Client: The target is ribosome maturation factor RimM from an unclassified Prevotella, possibly just one domain of it.

Target sequence: MITRGMLTPAGEFNKPHGIKGEISASFDPRVDVGALKCVVAEVNGLFVPFFIDAIRSRGADAVLLTIDGITDENEAKLLSRKPLYLLNGDAALAADDEDDGFYAEDLVGFSALDEDGAVIGKIAGVDSTTANVLFVIDRPDGSEALVPVADEFIDGIDPESATITLRLPDGLL

Starting binder sequence: MYTIREYEDVDMLFYVITFKGKPSEEEVREAIREAVERARRRAPGEVDVIELPSNNEIIVVYQILPQ

Predicted structure:
Amino acid sequence: MITRGMLTPAGEFNKPHGIKGEISASFDPRVDVGALKCVVAEVNGLFVPFFIDAIRSRGADAVLLTIDGITDENEAKLLSRKPLYLLNGDAALAADDEDDGFYAEDLVGFSALDEDGAVIGKIAGVDSTTANVLFVIDRPDGSEALVPVADEFIDGIDPESATITLRLPDGLL
Amino acid sequence: MYTIREYEDVDMLFYVITFKGKPSEEEVREAIREAVERARRRAPGEVDVIELPSNNEIIVVYQILPQ
């Protein structure tokens, strides 16, 4: 099973293009579009791999994907407006091997654990409205917790299990 | 009455099985068995199956074991 922890957000599917099942997509700048082989999207609660047969430009703003098994507009609509993921370690992500850390948005969907391994909640988003960037964490009781995105609060990140372990001072939650 | 396309990315093999019409349960099992046999000849690994009803497709996902 492909899990969220195996995936890196890399762009977005836009709209179907034409009658043969091409779909427009936008990619983050770090993605080497010429190296794309496999993209992943969530369909009916499952992460599903899609395989690229062809890539072409449409003007300056869009990339058009021909995907194996998607041959008409109705099939292409399956992907419309969905986040586009790549598998961790995909060659299309290798434009810069030196990574100072994870982007905070890349951790949306991860489970947050305390140092004892107890579940704090799930990262629902990132709040950048102040000078301090915050994880927005949905707790199991339905409340929200705000945790600074800072190295001193991050004990570790495990992409295989899609978890982040936070080192939190007493009273921060 | 089906085709199998093989893809590889990272340490995973993918077999996209496309049926020409609605397959029987026996045809589905036979197609999956063929894909798994191909994967196991390449490397030891773990099998998962994704069924896509809207596309009449099945994807065999084969995670290669670290060895």
């Amino acid at each position: 099973m492909i899990t969220r922890g195996m995936l890196t957000p890399a762009g977005e599917f836009n709209k179907p293009h034409g009658i043969k099942g091409e779909i427009s997509a936008s990619f983050d700048p770090r993605v080497d579009v010429g190296a794309l082989k496999c993209v992943v999207a969530e369909v009916n609660g499952l992460f599903v791999p899609f395989f690229i047969d062809a890539i072409r430009s449409r003007g300056a703003d869009a990339v058009l994907l021909t995907i194996d098994g998607i041959t008409d507009e109705n099939e292409a609509k399956l992907l419309s407006r969905k986040p586009l993921y790549l598998l961790n370690g995909d060659a299309a992500l290798a434009a810069d091997d030196e990574d100072d850390g994870f982007y905070a948005e890349d951790l949306v969907g991860f489970s947050a654990l305390d140092e004892d391994g107890a579940v704090i909640g799930k990262i629902a988003g990132v709040d950048s409205t102040t000078a301090n960037v915050l994880f927005v964490i949905d707790r199991p009781d339905g409340s929200e917790a705000l945790v600074p995105v800072a190295d001193e609060f991050i004990d570790g990140i495990d992409p295989e299990s899609a978890t982040i372990t936070l080192r939190l001072p007493d009273g921060l939650l | 009455m089906y085709t199998i396309r093989e893809y590889e990315d990272v340490d995973m093999l993918f077999y996209v099985i496309t049926f020409k019409g609605k397959p029987s349960e026996e045809e589905v099992r036979e197609a999956i068995r063929e894909a798994v046999e191909r994967a196991r000849r390449r490397a030891p690994g773990e099998v998962d199956v994704i069924e896509l009803p809207s596309n009449n497709e099945i994807i065999v996902v084969y995670q290669i074991l670290p060895q």

Consultant: Every structure and binding effect I describe is a computational prediction, not a measurement.

Client: The first mutant has asparagine in place of the binder's Arg5, which forms salt bridges with the target's Asp53 and Asp68. Determine whether predicted binding rises.

Consultant: No, it falls steeply, and the mutant cannot be placed reliably on the target. Asparagine is short and neutral, so it probably cannot replace arginine's long, positive reach to those acids. The starting design remains the current lead.

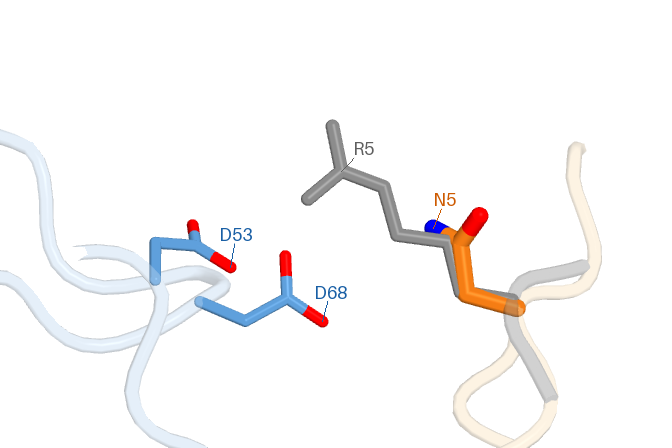
Asparagine in place of Arg5, laid onto the starting pose near target Asp53 and Asp68, with the old side chain gray, the new one orange and target residues blue. The close-ups each come from a single predicted structure, whose polar contacts are dashed; the description keeps to bonds found in a majority of the models.

Client: How would binding shift with glutamine in place of Val10, lysine in place of Thr18 and glutamine in place of Ser54? Val10 rests against the target's Leu87, Gly89 and Asp90, while the other two make no lasting contact.

Consultant: It would probably strengthen. Gln10 hydrogen-bonds to the backbone of target Asn88, and Gln54 meets target Leu78. Lys18 forms a salt bridge with target Glu75 and a hydrogen bond to the Gly69 backbone. Longer polar side chains seem to find new partners, though other contacts shift too and no single change can take the credit. All three carry forward in the current lead.

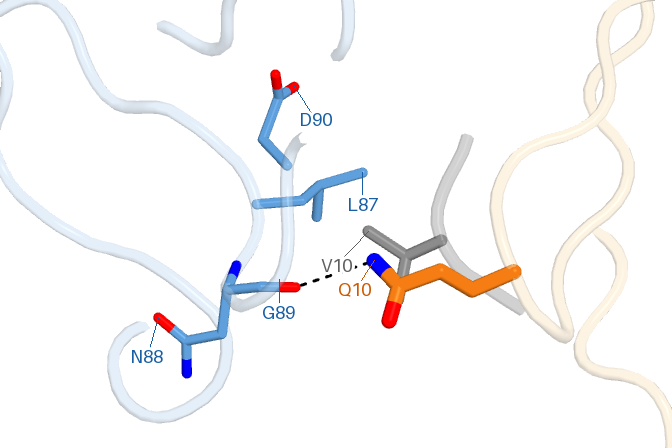
Glutamine in place of Val10, beside target Leu87, Asn88, Gly89 and Asp90.

Client: Tell me whether affinity is gained or lost with phenylalanine in place of Lys18, the partner of target Gly69 and Glu75.

Consultant: The model predicts a large loss. The ring lies against target Asp68 and Gly69 but can form neither of lysine's polar bonds, and binder Arg5 loses its bridge to target Asp53. This acidic area appears to favor positive charge, so Lys18 stays.

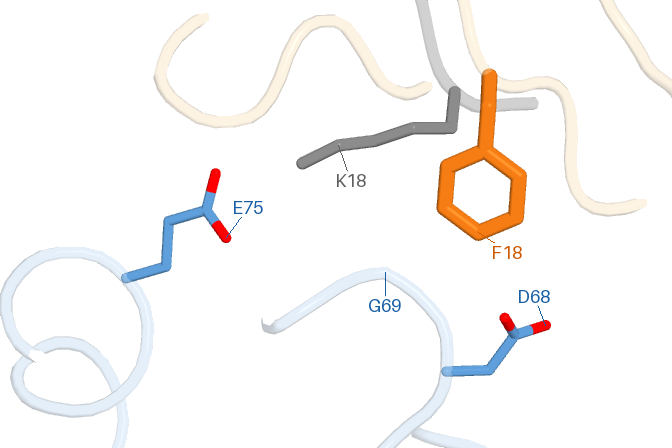
Phenylalanine in place of Lys18, near target Asp68, Gly69 and Glu75.

Client: Binder Val61 only grazes the target's Ile2 and Pro49. Does binding rise with leucine in place of Val61?

Consultant: No, it is predicted to fall. Leucine sits against target Ile2 and some contacts appear elsewhere, but binder Met12 parts from target Met6. Leucine may fit this strand less well than valine, which branches close to the backbone. We keep valine.

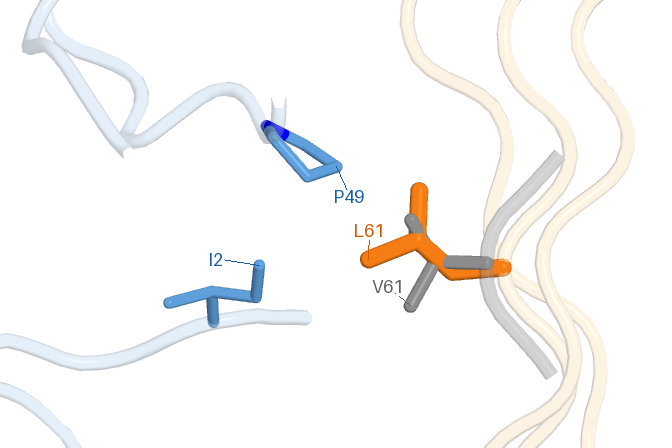
Leucine in place of Val61, beside target Ile2 and Pro49.

Client: What would happen to binding with leucine in place of Asn55, a binder loop residue touching target Glu75?

Consultant: It would probably strengthen. Leucine keeps that contact and adds target Ile70 and Leu78, although binder Lys18 no longer leans on target Gly69. Covering those nonpolar side chains likely suits leucine better than a polar amide. This mutant becomes the current lead.

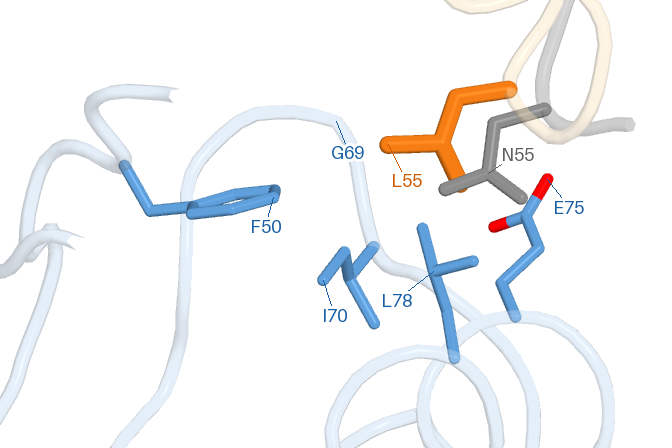
Leucine in place of Asn55, among target Phe50, Ile70, Glu75 and Leu78.

Client: Does the binder gain or lose affinity with asparagine in place of Asp48, which touches target Met1 and hydrogen-bonds to its backbone?

Consultant: Neither; predicted affinity is essentially unchanged. Asparagine still touches target Met1 but drops the hydrogen bond, suggesting that this bond at the chain's end contributes little. Asp48 stays.

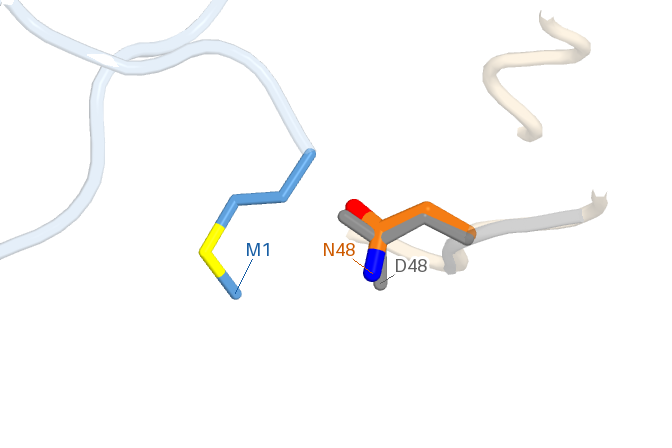
Asparagine in place of Asp48, next to target Met1.

Client: Determine whether binding rises with isoleucine in place of Leu52, which lies against target Val48.

Consultant: No, the prediction stays flat. Isoleucine holds the same contact, while binder Ile50 slips off target Val48. Either nonpolar shape seems adequate here, and the current lead keeps leucine.

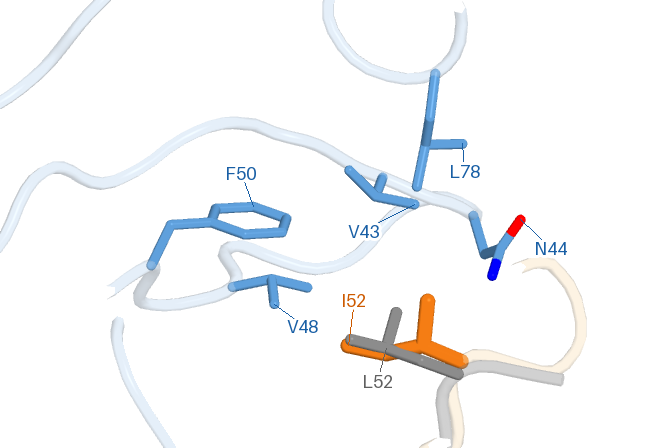
Isoleucine in place of Leu52, near target Val43, Val48 and Phe50.

Client: Binder Phe14 sits on the target's Pro49 and Phe51. How would binding respond to tyrosine in place of Phe14?

Consultant: It would likely weaken. Tyrosine keeps both partners, but binder Asp9 loses target Leu87 and binder Met12 loses target Met6. The added hydroxyl may be awkward in this nonpolar patch and unsettle its neighbors. Phenylalanine stays.

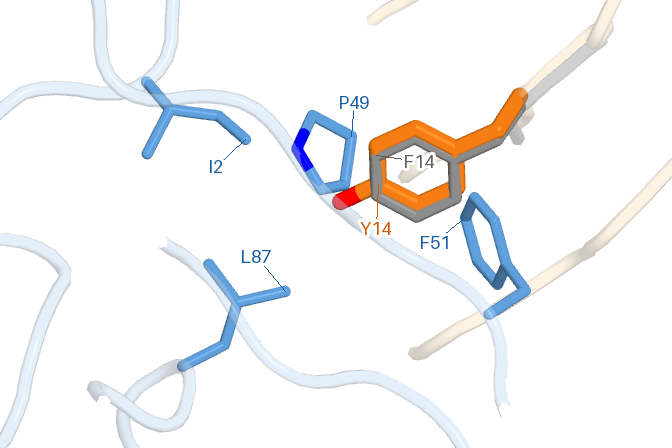
Tyrosine in place of Phe14, beside target Ile2, Pro49, Phe51 and Leu87.

Client: Take phenylalanine in place of Asp9, tryptophan in place of Phe14 and valine in place of Ile50. Asp9 is by target Leu87 and the like-charged Asp90, Phe14 on target Pro49 and Phe51, and Ile50 on target Val48. Is affinity gained or lost?

Consultant: Much is lost in the prediction. Phe9 touches target Leu87 and Asp90, Trp14 additionally reaches target Ile2, Cys38 and Leu87, and Val50 moves to target Leu46. Binder Gln10 comes off target Gly89. The larger rings may crowd the interface, but the contacts don't single out a cause. None of the changes is kept.

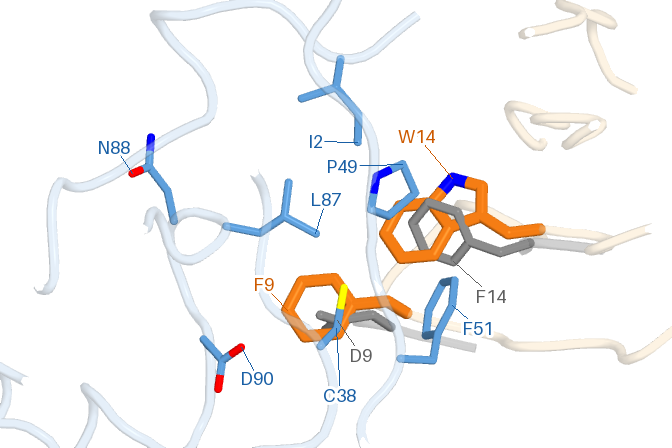
Tryptophan in place of Phe14 and phenylalanine in place of Asp9, near target Pro49, Phe51, Leu87 and Asp90.

Client: Does binding rise with tyrosine in place of Arg5, lysine in place of Ile50 and isoleucine in place of Leu55? On the target, Arg5 pairs with Asp53 and Asp68, Ile50 touches Val48, and Leu55 covers Ile70, Glu75 and Leu78.

Consultant: No, predicted binding falls sharply, and no dependable arrangement of the complex emerges. Losing arginine could be enough, judging by the earlier asparagine mutant, so the other two changes can't be assessed separately. The current lead stands.

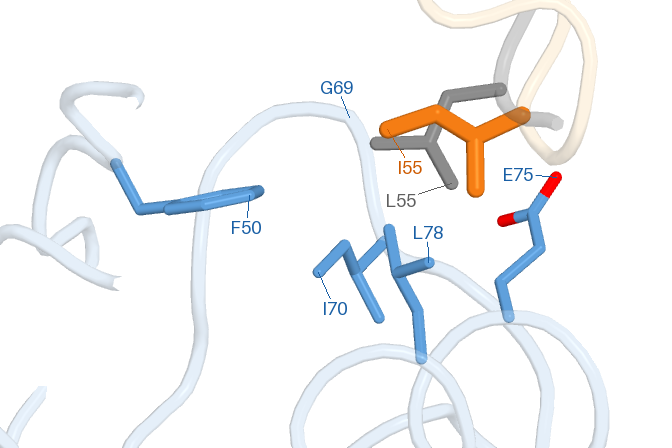
Isoleucine in place of Leu55, with target Phe50, Ile70, Glu75 and Leu78.

Client: How would binding shift with glutamine in place of Arg5, tyrosine in place of Phe14 and methionine in place of Ile50? Their present target partners are, respectively, Asp53 and Asp68, Pro49 and Phe51, and Val48.

Consultant: It would likely weaken greatly. Gln5 only brushes target Asp68, Tyr14 keeps the ring's contacts, and Met50 spans target Val48 and Pro49. Binder residues 9, 10 and 12 also lose contacts. The missing salt bridges probably compound the cost already predicted for tyrosine alone, and we keep none of these changes.

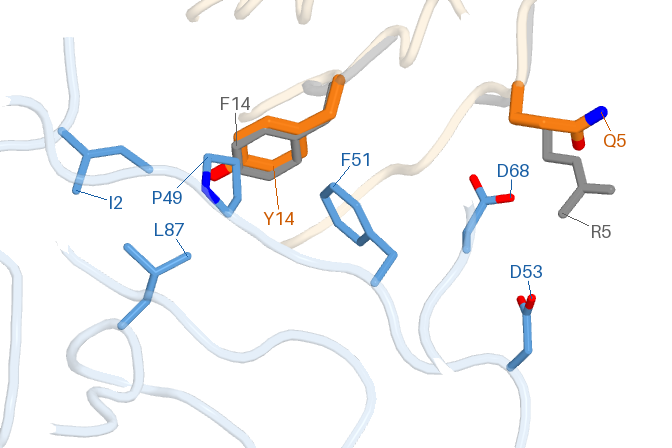
Tyrosine in place of Phe14 and glutamine in place of Arg5, near target Pro49, Phe51, Asp53 and Asp68.

Client: Tell me whether the mutant with glutamate in place of Gln54 gains or loses affinity. That glutamine touches target Leu78.

Consultant: Neither; computed affinity is about the same. Glutamate stays against target Leu78 and adds a hydrogen bond to target Asn44, perhaps only offsetting the cost of drawing a charge out of water. Gln54 remains.

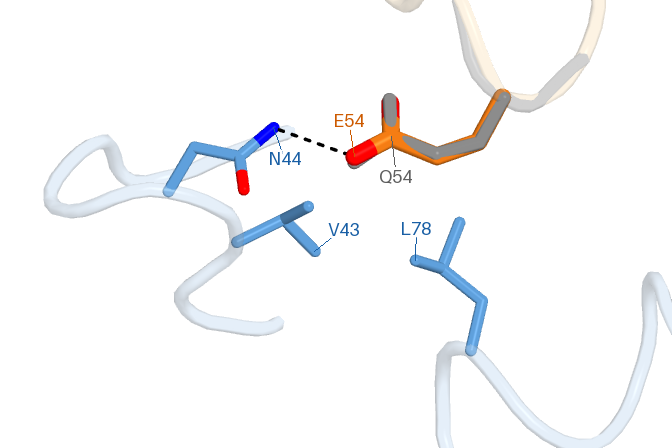
Glutamate in place of Gln54, near target Val43, Asn44 and Leu78.

Client: Determine whether binding rises with methionine in place of Glu57, which just skims target Asp68 and Gly69.

Consultant: Yes, it is predicted to rise. Methionine settles against target Gly69, as binder Lys18 now does again, though binder Asp9 leaves target Leu87. Removing a negative charge near target Asp68 may help as much as the closer fit. This is now the current lead.

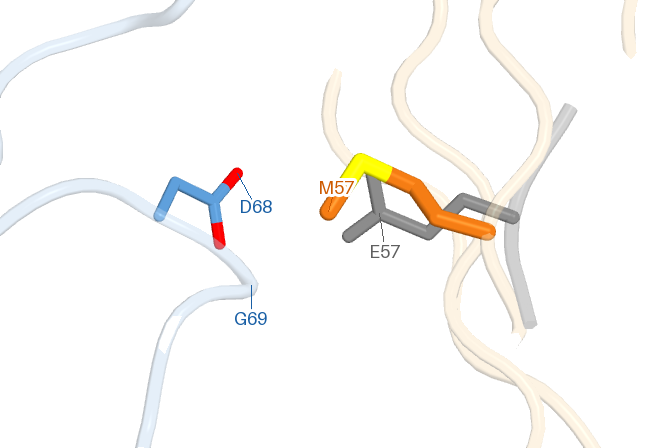
Methionine in place of Glu57, beside target Asp68 and Gly69.

Client: In this lead, binder Leu52 contacts the target's Val43, Val48 and Phe50. What would glutamate in place of Leu52 do to binding?

Consultant: It would likely weaken it. Glutamate abandons that cluster for target Leu78, and binder Met12 loses target Leu87. Since isoleucine was tolerated, the site seems to want a nonpolar side chain rather than a charge. Leucine stays.

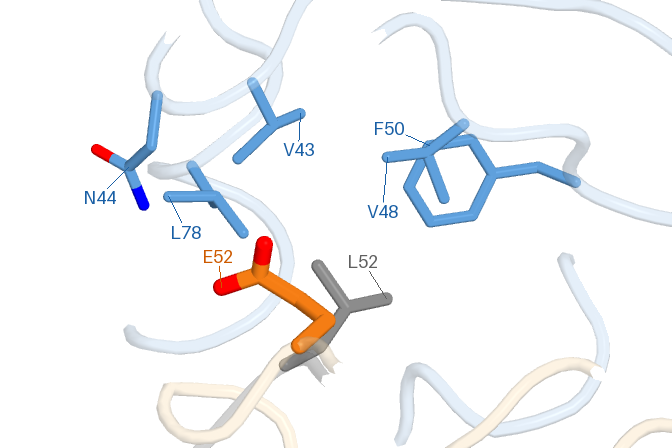
Glutamate in place of Leu52, near target Val43, Val48, Phe50 and Leu78.

Client: Is affinity gained or lost with arginine in place of Glu26, a binder helix residue with no regular target contact?

Consultant: Neither, according to the model. Arginine finds no lasting partner either, which probably explains why reversing the charge matters so little. The change is not adopted.

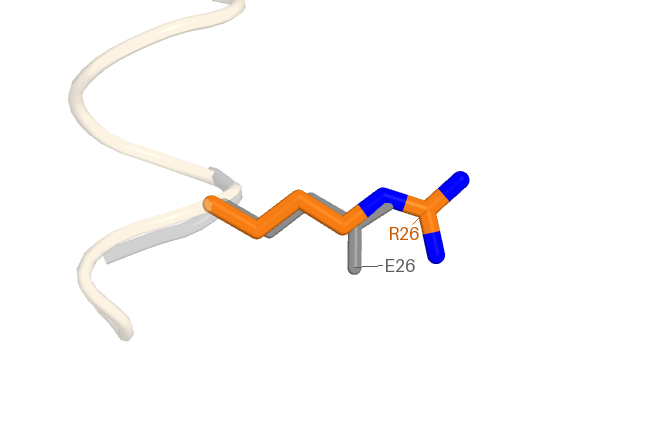
Arginine in place of Glu26, with no target residue near enough to draw.

Client: Does binding rise with methionine in place of Arg29, arginine in place of Glu37 and isoleucine in place of Val61? The first two, on the binder's helix, don't engage the target, while Val61 lightly touches target Pro49.

Consultant: No, predicted binding stays flat. The helix positions remain out of contact. Ile61 meets target Ile2 and Pro49, while binder Leu52 loses target Phe50. Isoleucine branches like valine and may suit the strand better than leucine did, though it isn't tested alone. The current lead is unchanged.

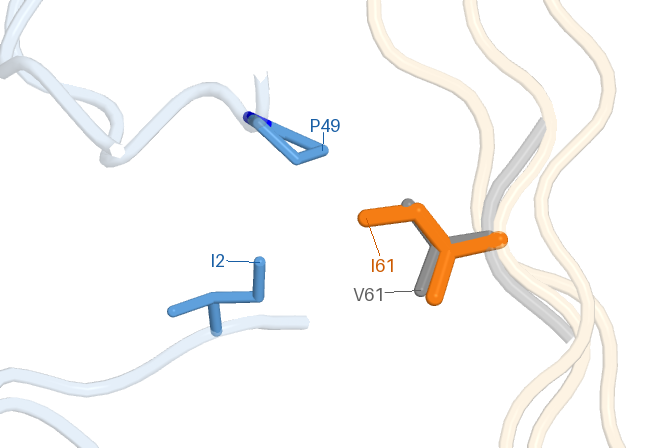
Isoleucine in place of Val61, beside target Ile2 and Pro49.

Client: How would binding shift with leucine in place of Ile64, a binder strand residue without a steady target partner?

Consultant: It would probably not shift. Leucine also stays clear of the target, so this conservative change likely has little to act on. Ile64 remains.

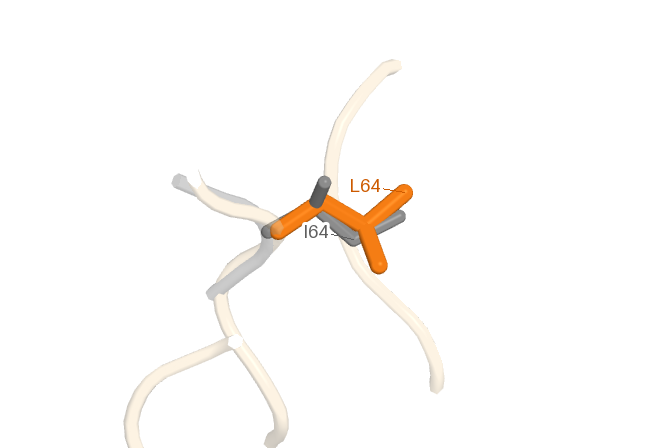
Leucine in place of Ile64, with no target residue within drawing range.

Client: Which design is best overall?

Consultant: The current lead, which carries Gln10, Lys18, Gln54, Leu55 and Met57. Its interface is modelled with confidence, and its predicted binding is far better than the starting design's.

Final binder sequence: MYTIREYEDQDMLFYVIKFKGKPSEEEVREAIREAVERARRRAPGEVDVIELPQLNMIIVVYQILPQ

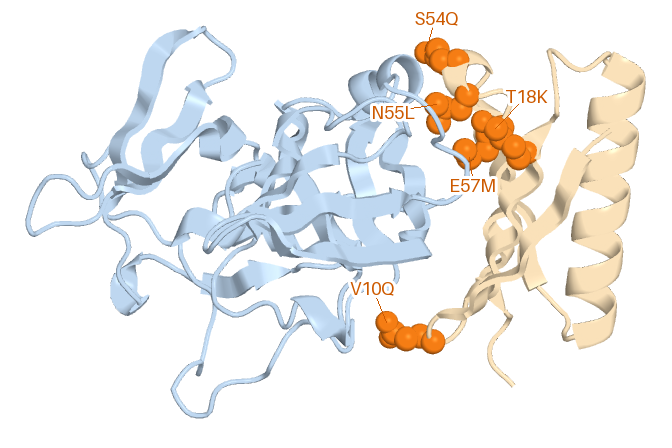
The whole final complex, with the target pale blue, the binder pale orange and side chains that differ from the start as orange spheres.

Client: So what does this target want from a binder?

Consultant: The predictions favor positive charge facing its acidic residues: binder Arg5 against target Asp53 and Asp68, and binder Lys18 against target Glu75 and the Gly69 backbone. Nearby, they prefer methionine to glutamate at binder position 57. Binder Tyr7 and Gln10 supply hydrogen bonds to target Asp68 and Asn88, respectively, though neither's contribution is isolated.

They also favor well-fitted nonpolar side chains on the target's hydrophobic face. Binder Phe14 covers target Pro49 and Phe51, flanked by binder Tyr7, Val16 and Ile59, while binder Met12 meets target Met6 and Leu87. Binder position 52 takes leucine or isoleucine against target Val48, and binder Leu55 lies among target Phe50, Ile70, Glu75 and Leu78.

The predictions argue against giving up the binder's positive charge at 5 or 18, adding a hydroxyl to the ring at 14, putting an acid at 52 or using leucine at 61. Changes away from the interface offer no predicted benefit here, and extra contacts alone do not guarantee one.